Substitutions in a nanobody against a HEAT repeat protein

The target is a HEAT repeat domain-containing protein from Paenibacillaceae.

Target sequence: MEDWHNIIHDPNKDIYQKFDEQVDTFWRWSKTVKQEFEWETLYPNWELLNTIFNSLIDTTSYVDWDQRTINNLLFIIGRDNESELLIQKVAEYPKSILFLGKEGLSCSDADTKWQLAHYLTHAKSLQPETEEIILKYFEDQNEYVRRRALLALGILKSKYAEQCALESWRTGMKYQKLAALEVLNQMSSPHYLSLV

Starting nanobody, numbered sequentially along the chain: QVQLQESGGGLVQPGSSLRLSCAASGFKFKRYGMHWVRQAPGKGPEWVSSIMGRTRLTNYATSVKGRFSISRDNPSKTLYLQMNSLRPEDSAVYYCARSDRPDDSDSDDGIAYRGQGTQVTVSS

Co-folded model of the target and the binder:
């Protein structure tokens, strides 16, 4: 922590270089630990990484992010699956969370995808594009990603929420059915009463 | 290491209300589904209600639906059960319990850990 001021304020590195180095530091550390349960919480420098992440989001535009930056954002958001602080920062910027929501569709990490599906609700002002992206998360092979996408459609009061809830109910899967009931209730759907 | 401590039980008359609390520690509270289970004398355990961790979706046993309300406060790691319109058949030891697995898993959750219980007695 004594060197954090020097890292944050290094005049010889731009914010992209600082961010790349912090993600690389996390990645190298991750190779030294046993990755079970909530193993990411053991990383000692989350506070520094969060500070540099927030500075990147506050001082740059998503239109200028190169593929390395995008990949690092998606990677580290997935590792922040316990606190969700990193994605909450992105969600302060509706266009930025929508952009990452689109980029995350090809991501293999379910912890990145379910966070994107949920936090896209912070881009309600960018409808209808926002719900179109959430609908693609509703098609994910991972059940929890689909569950969070359905719940997000309900939060947005999307015109697709009722039909997606009925589709989820018809799967017969326990958590899909529970989420379907919640969404049908949120939508004041006449189907809610027929299913309870 | 998982620790669950129930409180708020007591002796009340039929029709009364009680609020049970459960203080949790030793695990990432918001990642796990939490449950209330009750056990009356001479009977096996009976599931009462469940609440998911992050999404807070709820489910209830038919015998308590409409009368009981489960809730949680993730920052304070506390689980609650609001019990209204209490009946003599609600008399039991009430246990706070945690799921075996995090609720972001696609597998069926079991109930794995429970506390010491708090006695609820509904009697005229």
């Amino acid at each position: 922590m004594e060197d954090w001021h020097n890292i944050i304020h290094d005049p010889n590195k731009d914010i992209y270089q600082k961010f790349d180095e912090q993600v690389d530091t996390f990645w190298r550390w991750s190779k030294t630990v046993k990755q079970e349960f909530e193993w990411e919480t053991l990383y000692p420098n989350w506070e520094l990484l969060n500070t540099i992440f927030n500075s990147l989001i506050d001082t740059t535009s998503y239109v200028d992010w190169d593929q390395r930056t995008i990949n690092n954002l998606l990677f580290i958001i997935g590792r922040d699956n316990e606190s969700e602080l990193l994605i909450q920062k992105v969600a302060e910027y509706p266009k930025s969370i929508l952009f990452l929501g689109k980029e995350g569709l090809s991501c293999s990490d379910a912890d990145t995808k379910w966070q994107l599906a949920h936090y896209l609700t912070h881009a309600k002002s960018l409808q209808p594009e926002t719900e179109e992206i959430i609908l693609k998360y509703f098609e994910d092979q991972n059940e929890y990603v689909r569950r969070r996408a359905l719940l997000a459609l309900g939060i947005l009061k999307s015109k697709y929420a009722e039909q997606c809830a009925l589709e989820s109910w018809r799967t017969g899967m326990k958590y899909q059915k529970l989420a379907a009931l919640e969404v049908l209730n949120q939508m004041s759907s006449p189907h809610y009463l027929s299913l309870v | 290491q998982v620790q669950l401590q129930e409180s708020g039980g007591g002796l009340v008359q039929p029709g009364s209300s009680l609020r049970l609390s459960c203080a949790a520690s030793g695990f990432k509270f918001k990642r796990y589904g939490m449950h209330w289970v009750r056990q009356a004398p001479g009977k096996g355990p009976e599931w009462v209600s469940s609440i998911m961790g992050r999404t807070r979706l709820t489910n209830y046993a038919t015998s308590v639906k409409g009368r009981f309300s489960i809730s949680r406060d993730n920052p304070s790691k506390t689980l609650y059960l609001q019990m209204n319109s209490l009946r003599p058949e609600d008399s039991a030891v009430y246990y706070c319990a945690r799921s075996d697995r995090p609720d972001d898993s696609d597998s069926d959750d079991g109930i794995a850990y429970r506390g010491q219980g708090t006695q609820v007695t509904v009697s005229s």

All structures and binding outcomes here come from computation rather than measurement.

The first mutant, M to L at position 52 in CDR2, is predicted to be a large improvement on the starting design. With methionine, the nanobody has no reliable placement on the target. With leucine it settles into one, and L52 rests against target Y175. Both side chains are hydrophobic, so the advantage probably lies in leucine's shorter, branched shape. This mutant becomes the running best.

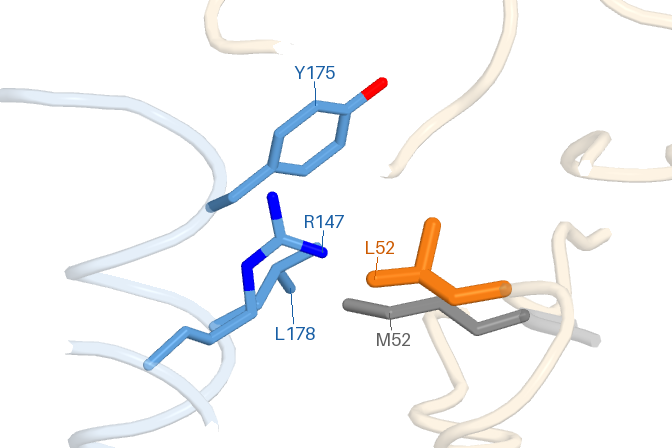
M to L at position 52, with the old side chain gray, the new one orange, and target R147, Y175 and L178 blue. Dashes in these pictures mark polar contacts in a single prediction; the text goes by what most predictions agree on, which may be fewer bonds.

Evaluated next, K to Y at position 28 in CDR1 hurts predicted binding. The lysine lies against target F37, E38 and E82, hydrogen bonds to the F37 backbone, and forms salt bridges with E40 and E82. Tyrosine keeps the packing but trades those polar contacts for a hydrogen bond to target N81. On this acidic patch, that seems a poor exchange for a positive charge.

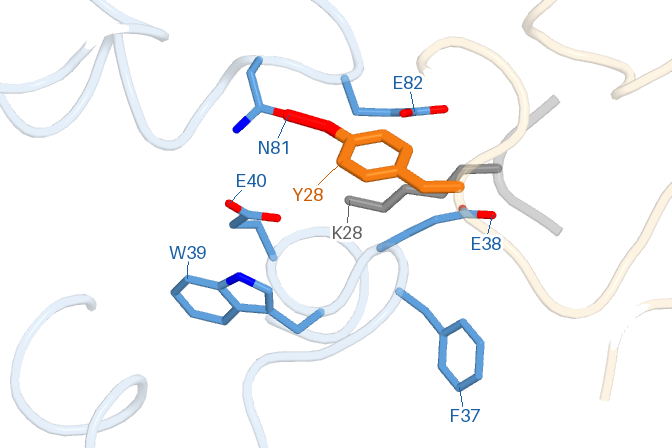
K to Y at position 28, beside target F37, E38, E40, N81 and E82.

The consequence of K to R at position 28 is that modelled binding is roughly preserved. Arginine retains the bond to the target F37 backbone and the salt bridge with E82, losing E40 but reaching N81. One long, positive side chain apparently stands in for another, and the running best keeps its lysine.

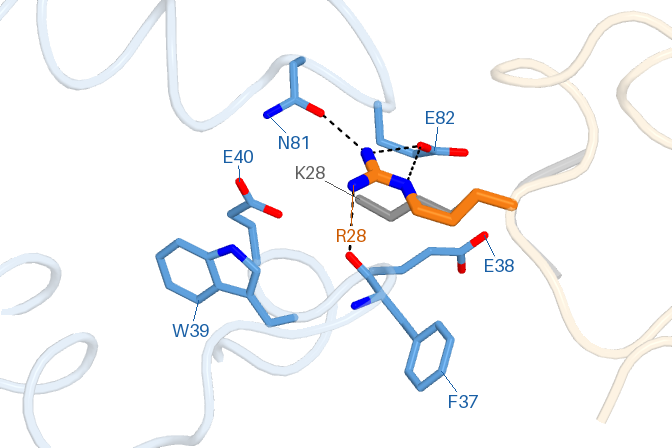
K to R at position 28, beside target F37, E38, E40, N81 and E82.

If the binder acquires D to P at position 103 in CDR3, the complex is expected to be about as stable as before. The aspartate touches target Y175 and bonds through its backbone to target R147, whereas proline makes no lasting contact. The nanobody shifts: its R31 gains a salt bridge with target E82 and its P102 meets target F37, while its K28 leaves F37 and its L57 leaves target L151. Gains and losses may cancel, and the substitution is not kept.

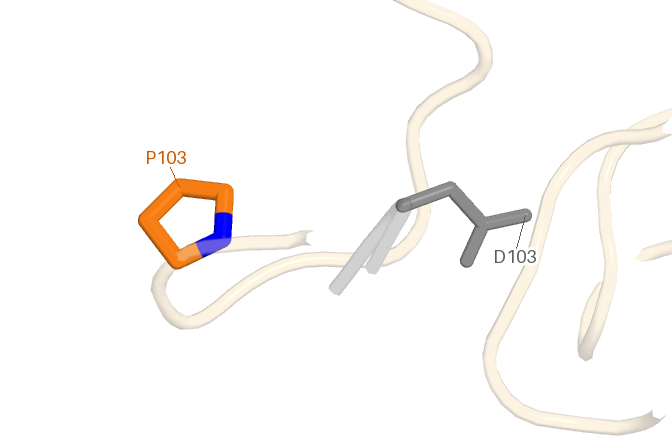
D to P at position 103, with the old binder laid onto the new pose.

The mutant with L to Y at position 52 is a large predicted regression from the running best. Leucine's contact with target Y175 gives way to a complex with no dependable arrangement. There are no new contacts to inspect, but the aromatic ring may be too bulky for the space.

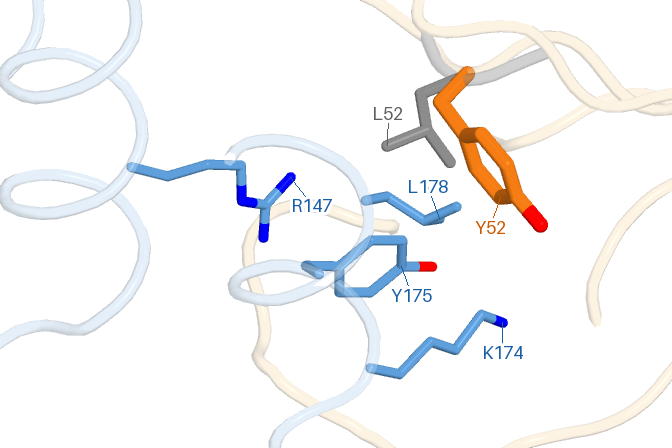
L to Y at position 52, with target R147, K174, Y175 and L178.

When D to I at position 103 is evaluated, it badly hurts computed binding. Yet isoleucine keeps both the backbone bond to target R147 and the contact with Y175. Binder K77 even gains a salt bridge with target E38, and binder D109 a hydrogen bond to target Y175. The contacts do not explain the result, and neither does lost charge alone, since proline is tolerated.

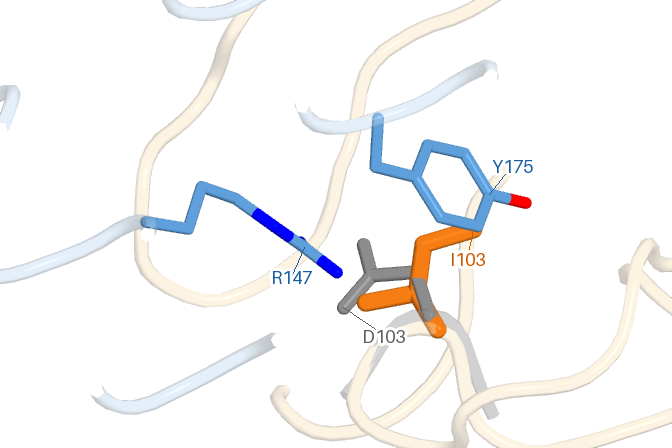
D to I at position 103, beside target R147 and Y175.

Changing D to E at position 106 in CDR3 leaves predicted binding much as it is. The aspartate sits against target E143, close to a like charge. The longer glutamate still touches E143 and hydrogen bonds to its backbone, but it remains an acid beside an acid, which may limit any benefit. The binder keeps D106.

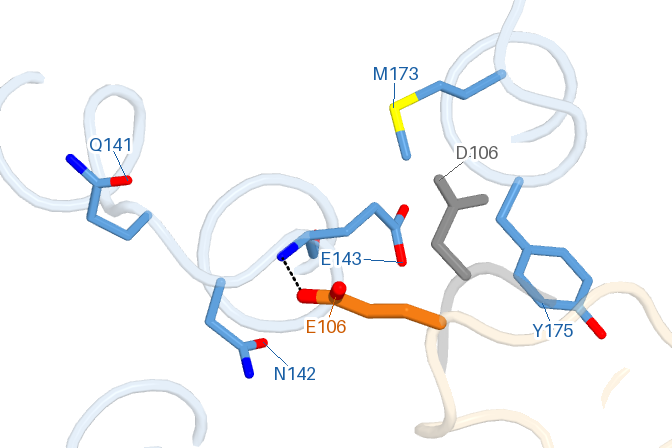
D to E at position 106, near target Q141, N142 and E143.

With L to I at position 57 in CDR2, the modelled complex is about as stable as before. Leucine lies across a largely hydrophobic helical surface formed by target L151, L178, A179 and E182. Isoleucine, which branches nearer the backbone, misses L178, and binder N59 also loses touch with that residue. The remaining packing seems sufficient here, but L57 stays.

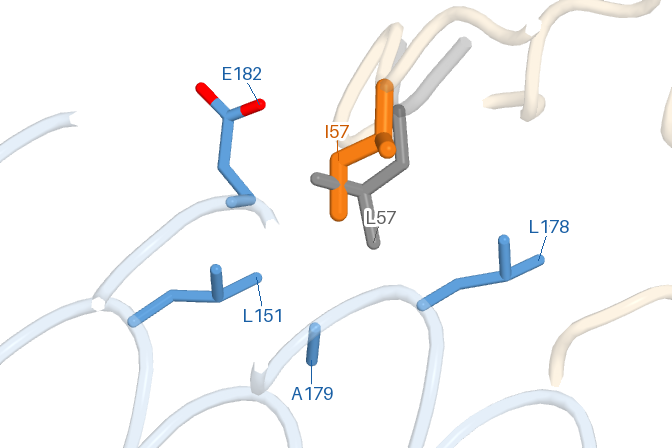
L to I at position 57, with target L151, L178, A179 and E182.

The substitution L to H at position 52 marks a steep predicted regression from the running best. Once the leucine against target Y175 is replaced, the nanobody again cannot be placed with confidence. Methionine, tyrosine and histidine all share this result, which suggests that the site prefers a compact aliphatic side chain to a longer chain or a ring.

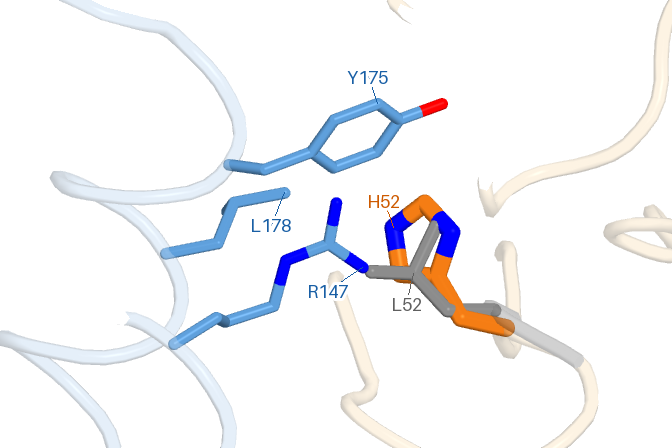
L to H at position 52, with target R147, Y175 and L178.

On evaluation, G to A at position 33 in CDR1 helps predicted binding. Glycine has no consistent contact with the target, while alanine just grazes target Y175. The added methyl group may fill a small gap, or it may restrain a flexible backbone. This mutant, carrying L52 and A33, becomes the running best.

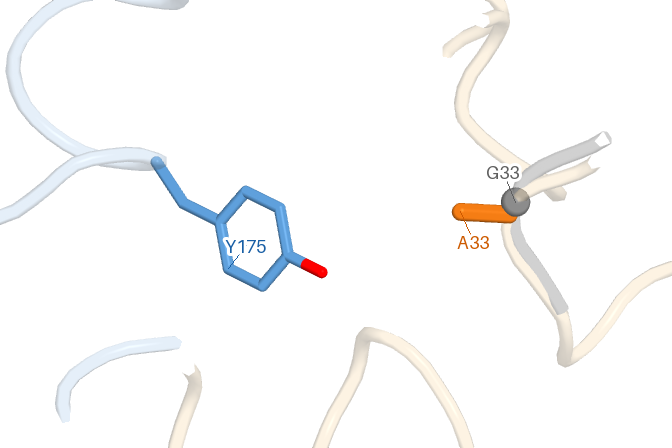
G to A at position 33, near target Y175.

In this background, the result of K to Y at position 28 is essentially preserved binding in the model. The lysine now only touches target E38 and pairs with E40. Tyrosine lies against target F37, E38 and E82 and hydrogen bonds to N81 and E82. Lysine has less to lose than before, which may be why the same substitution now costs nothing evident. It is not carried forward.

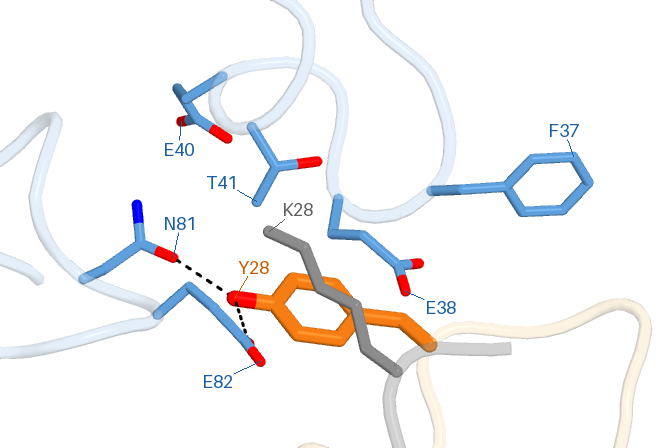
K to Y at position 28, with target F37, E38, E40, N81 and E82.

Should the binder acquire G to E at position 110 in CDR3, the complex is predicted to be more stable. Neither residue makes a persistent contact with the target, but the neighbouring binder D109 gains a backbone hydrogen bond to target K174. The effect is plausibly indirect, with the replacement of glycine favoring a useful loop shape. E110 joins L52 and A33 in the running best.

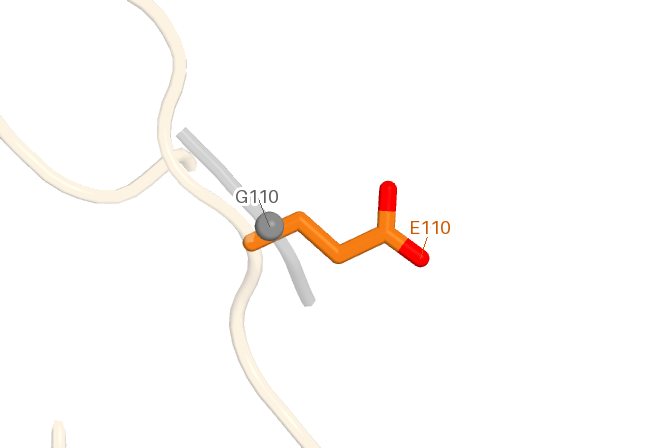
G to E at position 110 of the binder.

Made on this design, K to R at position 28 shows no appreciable predicted change from the running best. Lysine here touches target E38 and hydrogen bonds to N81. Arginine keeps both, adds packing and a backbone bond at target F37, and forms salt bridges with E40 and E82. Meanwhile binder R54 loses its salt bridge with target E84. A richer set of contacts need not make a better design, and K28 stays.

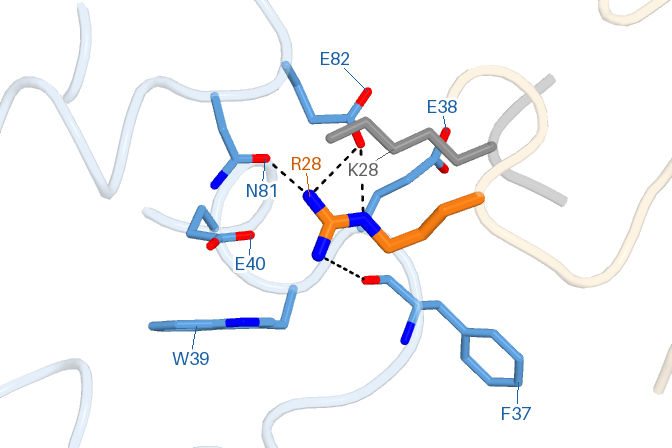
K to R at position 28, with target F37, E38, E40, N81 and E82.

Evaluated with A33 and E110 present, L to I at position 57 hurts computed binding. Isoleucine again keeps target L151, A179 and E182 and misses L178. This time binder L52 also loses L178, and binder R54 parts from target E84. The wider disturbance of CDR2 may explain why a substitution tolerated earlier now has a cost.

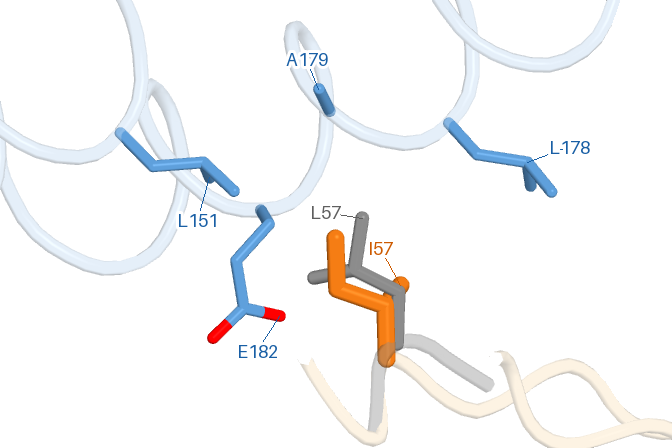
L to I at position 57, beside target L151, L178, A179 and E182.

The consequence of R to Y at position 54 in CDR2 is greatly weakened predicted binding. Arginine rests on target W114 and pairs with E84, despite the nearby positive charge of target R148. Tyrosine keeps W114, touches target Y144 and bonds to the N81 backbone. Elsewhere, binder R31 gains a salt bridge with target D111, and binder L57 loses target L151. The E84 pairing can lapse without penalty, as in the R28 mutant, so the ring's shape and the altered packing probably contribute to the loss.

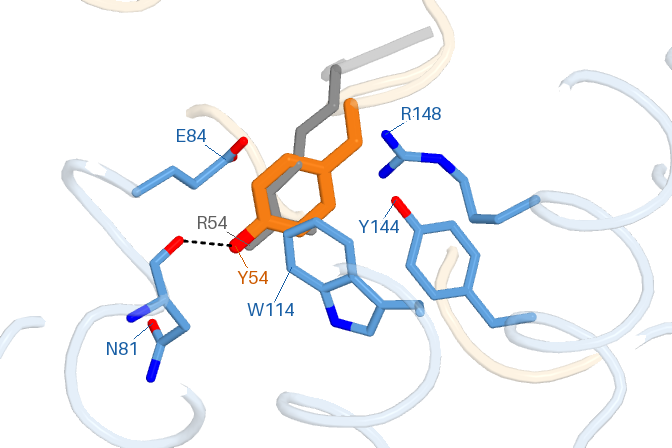
R to Y at position 54, among target N81, E84, W114, Y144 and R148.

Given D to N at position 106, the complex is expected to remain about as stable. The aspartate only brushes target N142 and E143, while asparagine hydrogen bonds to the E143 backbone. The salt bridge from binder R54 to target E84 is lost. With aspartate, glutamate and asparagine faring alike, charge at position 106 seems to matter little, and the running best is unchanged.

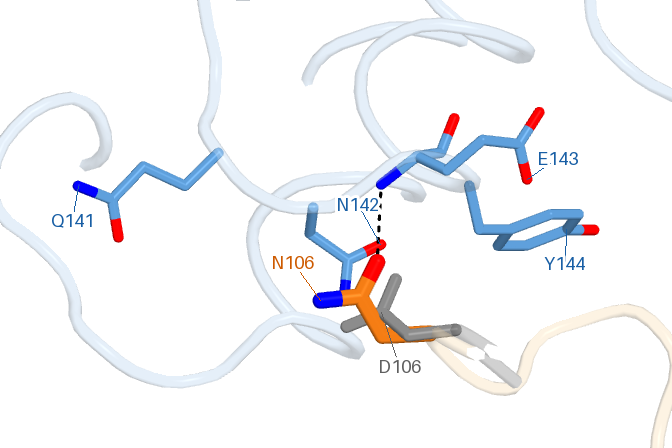
D to N at position 106, near target N142, E143 and Y144.

The best design overall combines M to L at position 52, G to A at position 33 and G to E at position 110. It is predicted to bind far better than the start, with a confidently modelled interface.

Its sequence: QVQLQESGGGLVQPGSSLRLSCAASGFKFKRYAMHWVRQAPGKGPEWVSSILGRTRLTNYATSVKGRFSISRDNPSKTLYLQMNSLRPEDSAVYYCARSDRPDDSDSDDEIAYRGQGTQVTVSS

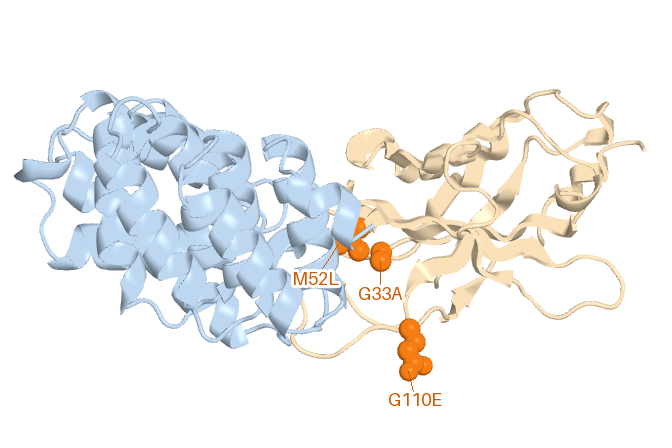
The whole final complex, with the target pale blue, the binder pale orange and the side chains that differ from the start as orange spheres.

Against this target, the predictions favor a binder whose CDR2 covers the helical surface around target L151, Y175 and L178. Position 52 needs leucine rather than methionine, tyrosine or histidine. Leucine is also safer than isoleucine at position 57, where binder T55 and N59 add packing on either side. Position 54 strongly favors arginine over tyrosine beside target W114 and E84.

Acidic CDR3 residues complement this surface, with binder D103 pairing with target R147 and binder D109 with target K174, and both touching target Y175. Isoleucine at 103 is to be avoided, while position 106 accepts any of the polar residues tried. In CDR1, binder K28 and K30 meet the target's acidic loops, and lysine or arginine at 28 is more dependable than tyrosine. The predictions also favor alanine at 33 and glutamate at 110 over glycine, although these positions make little or no direct contact with the target.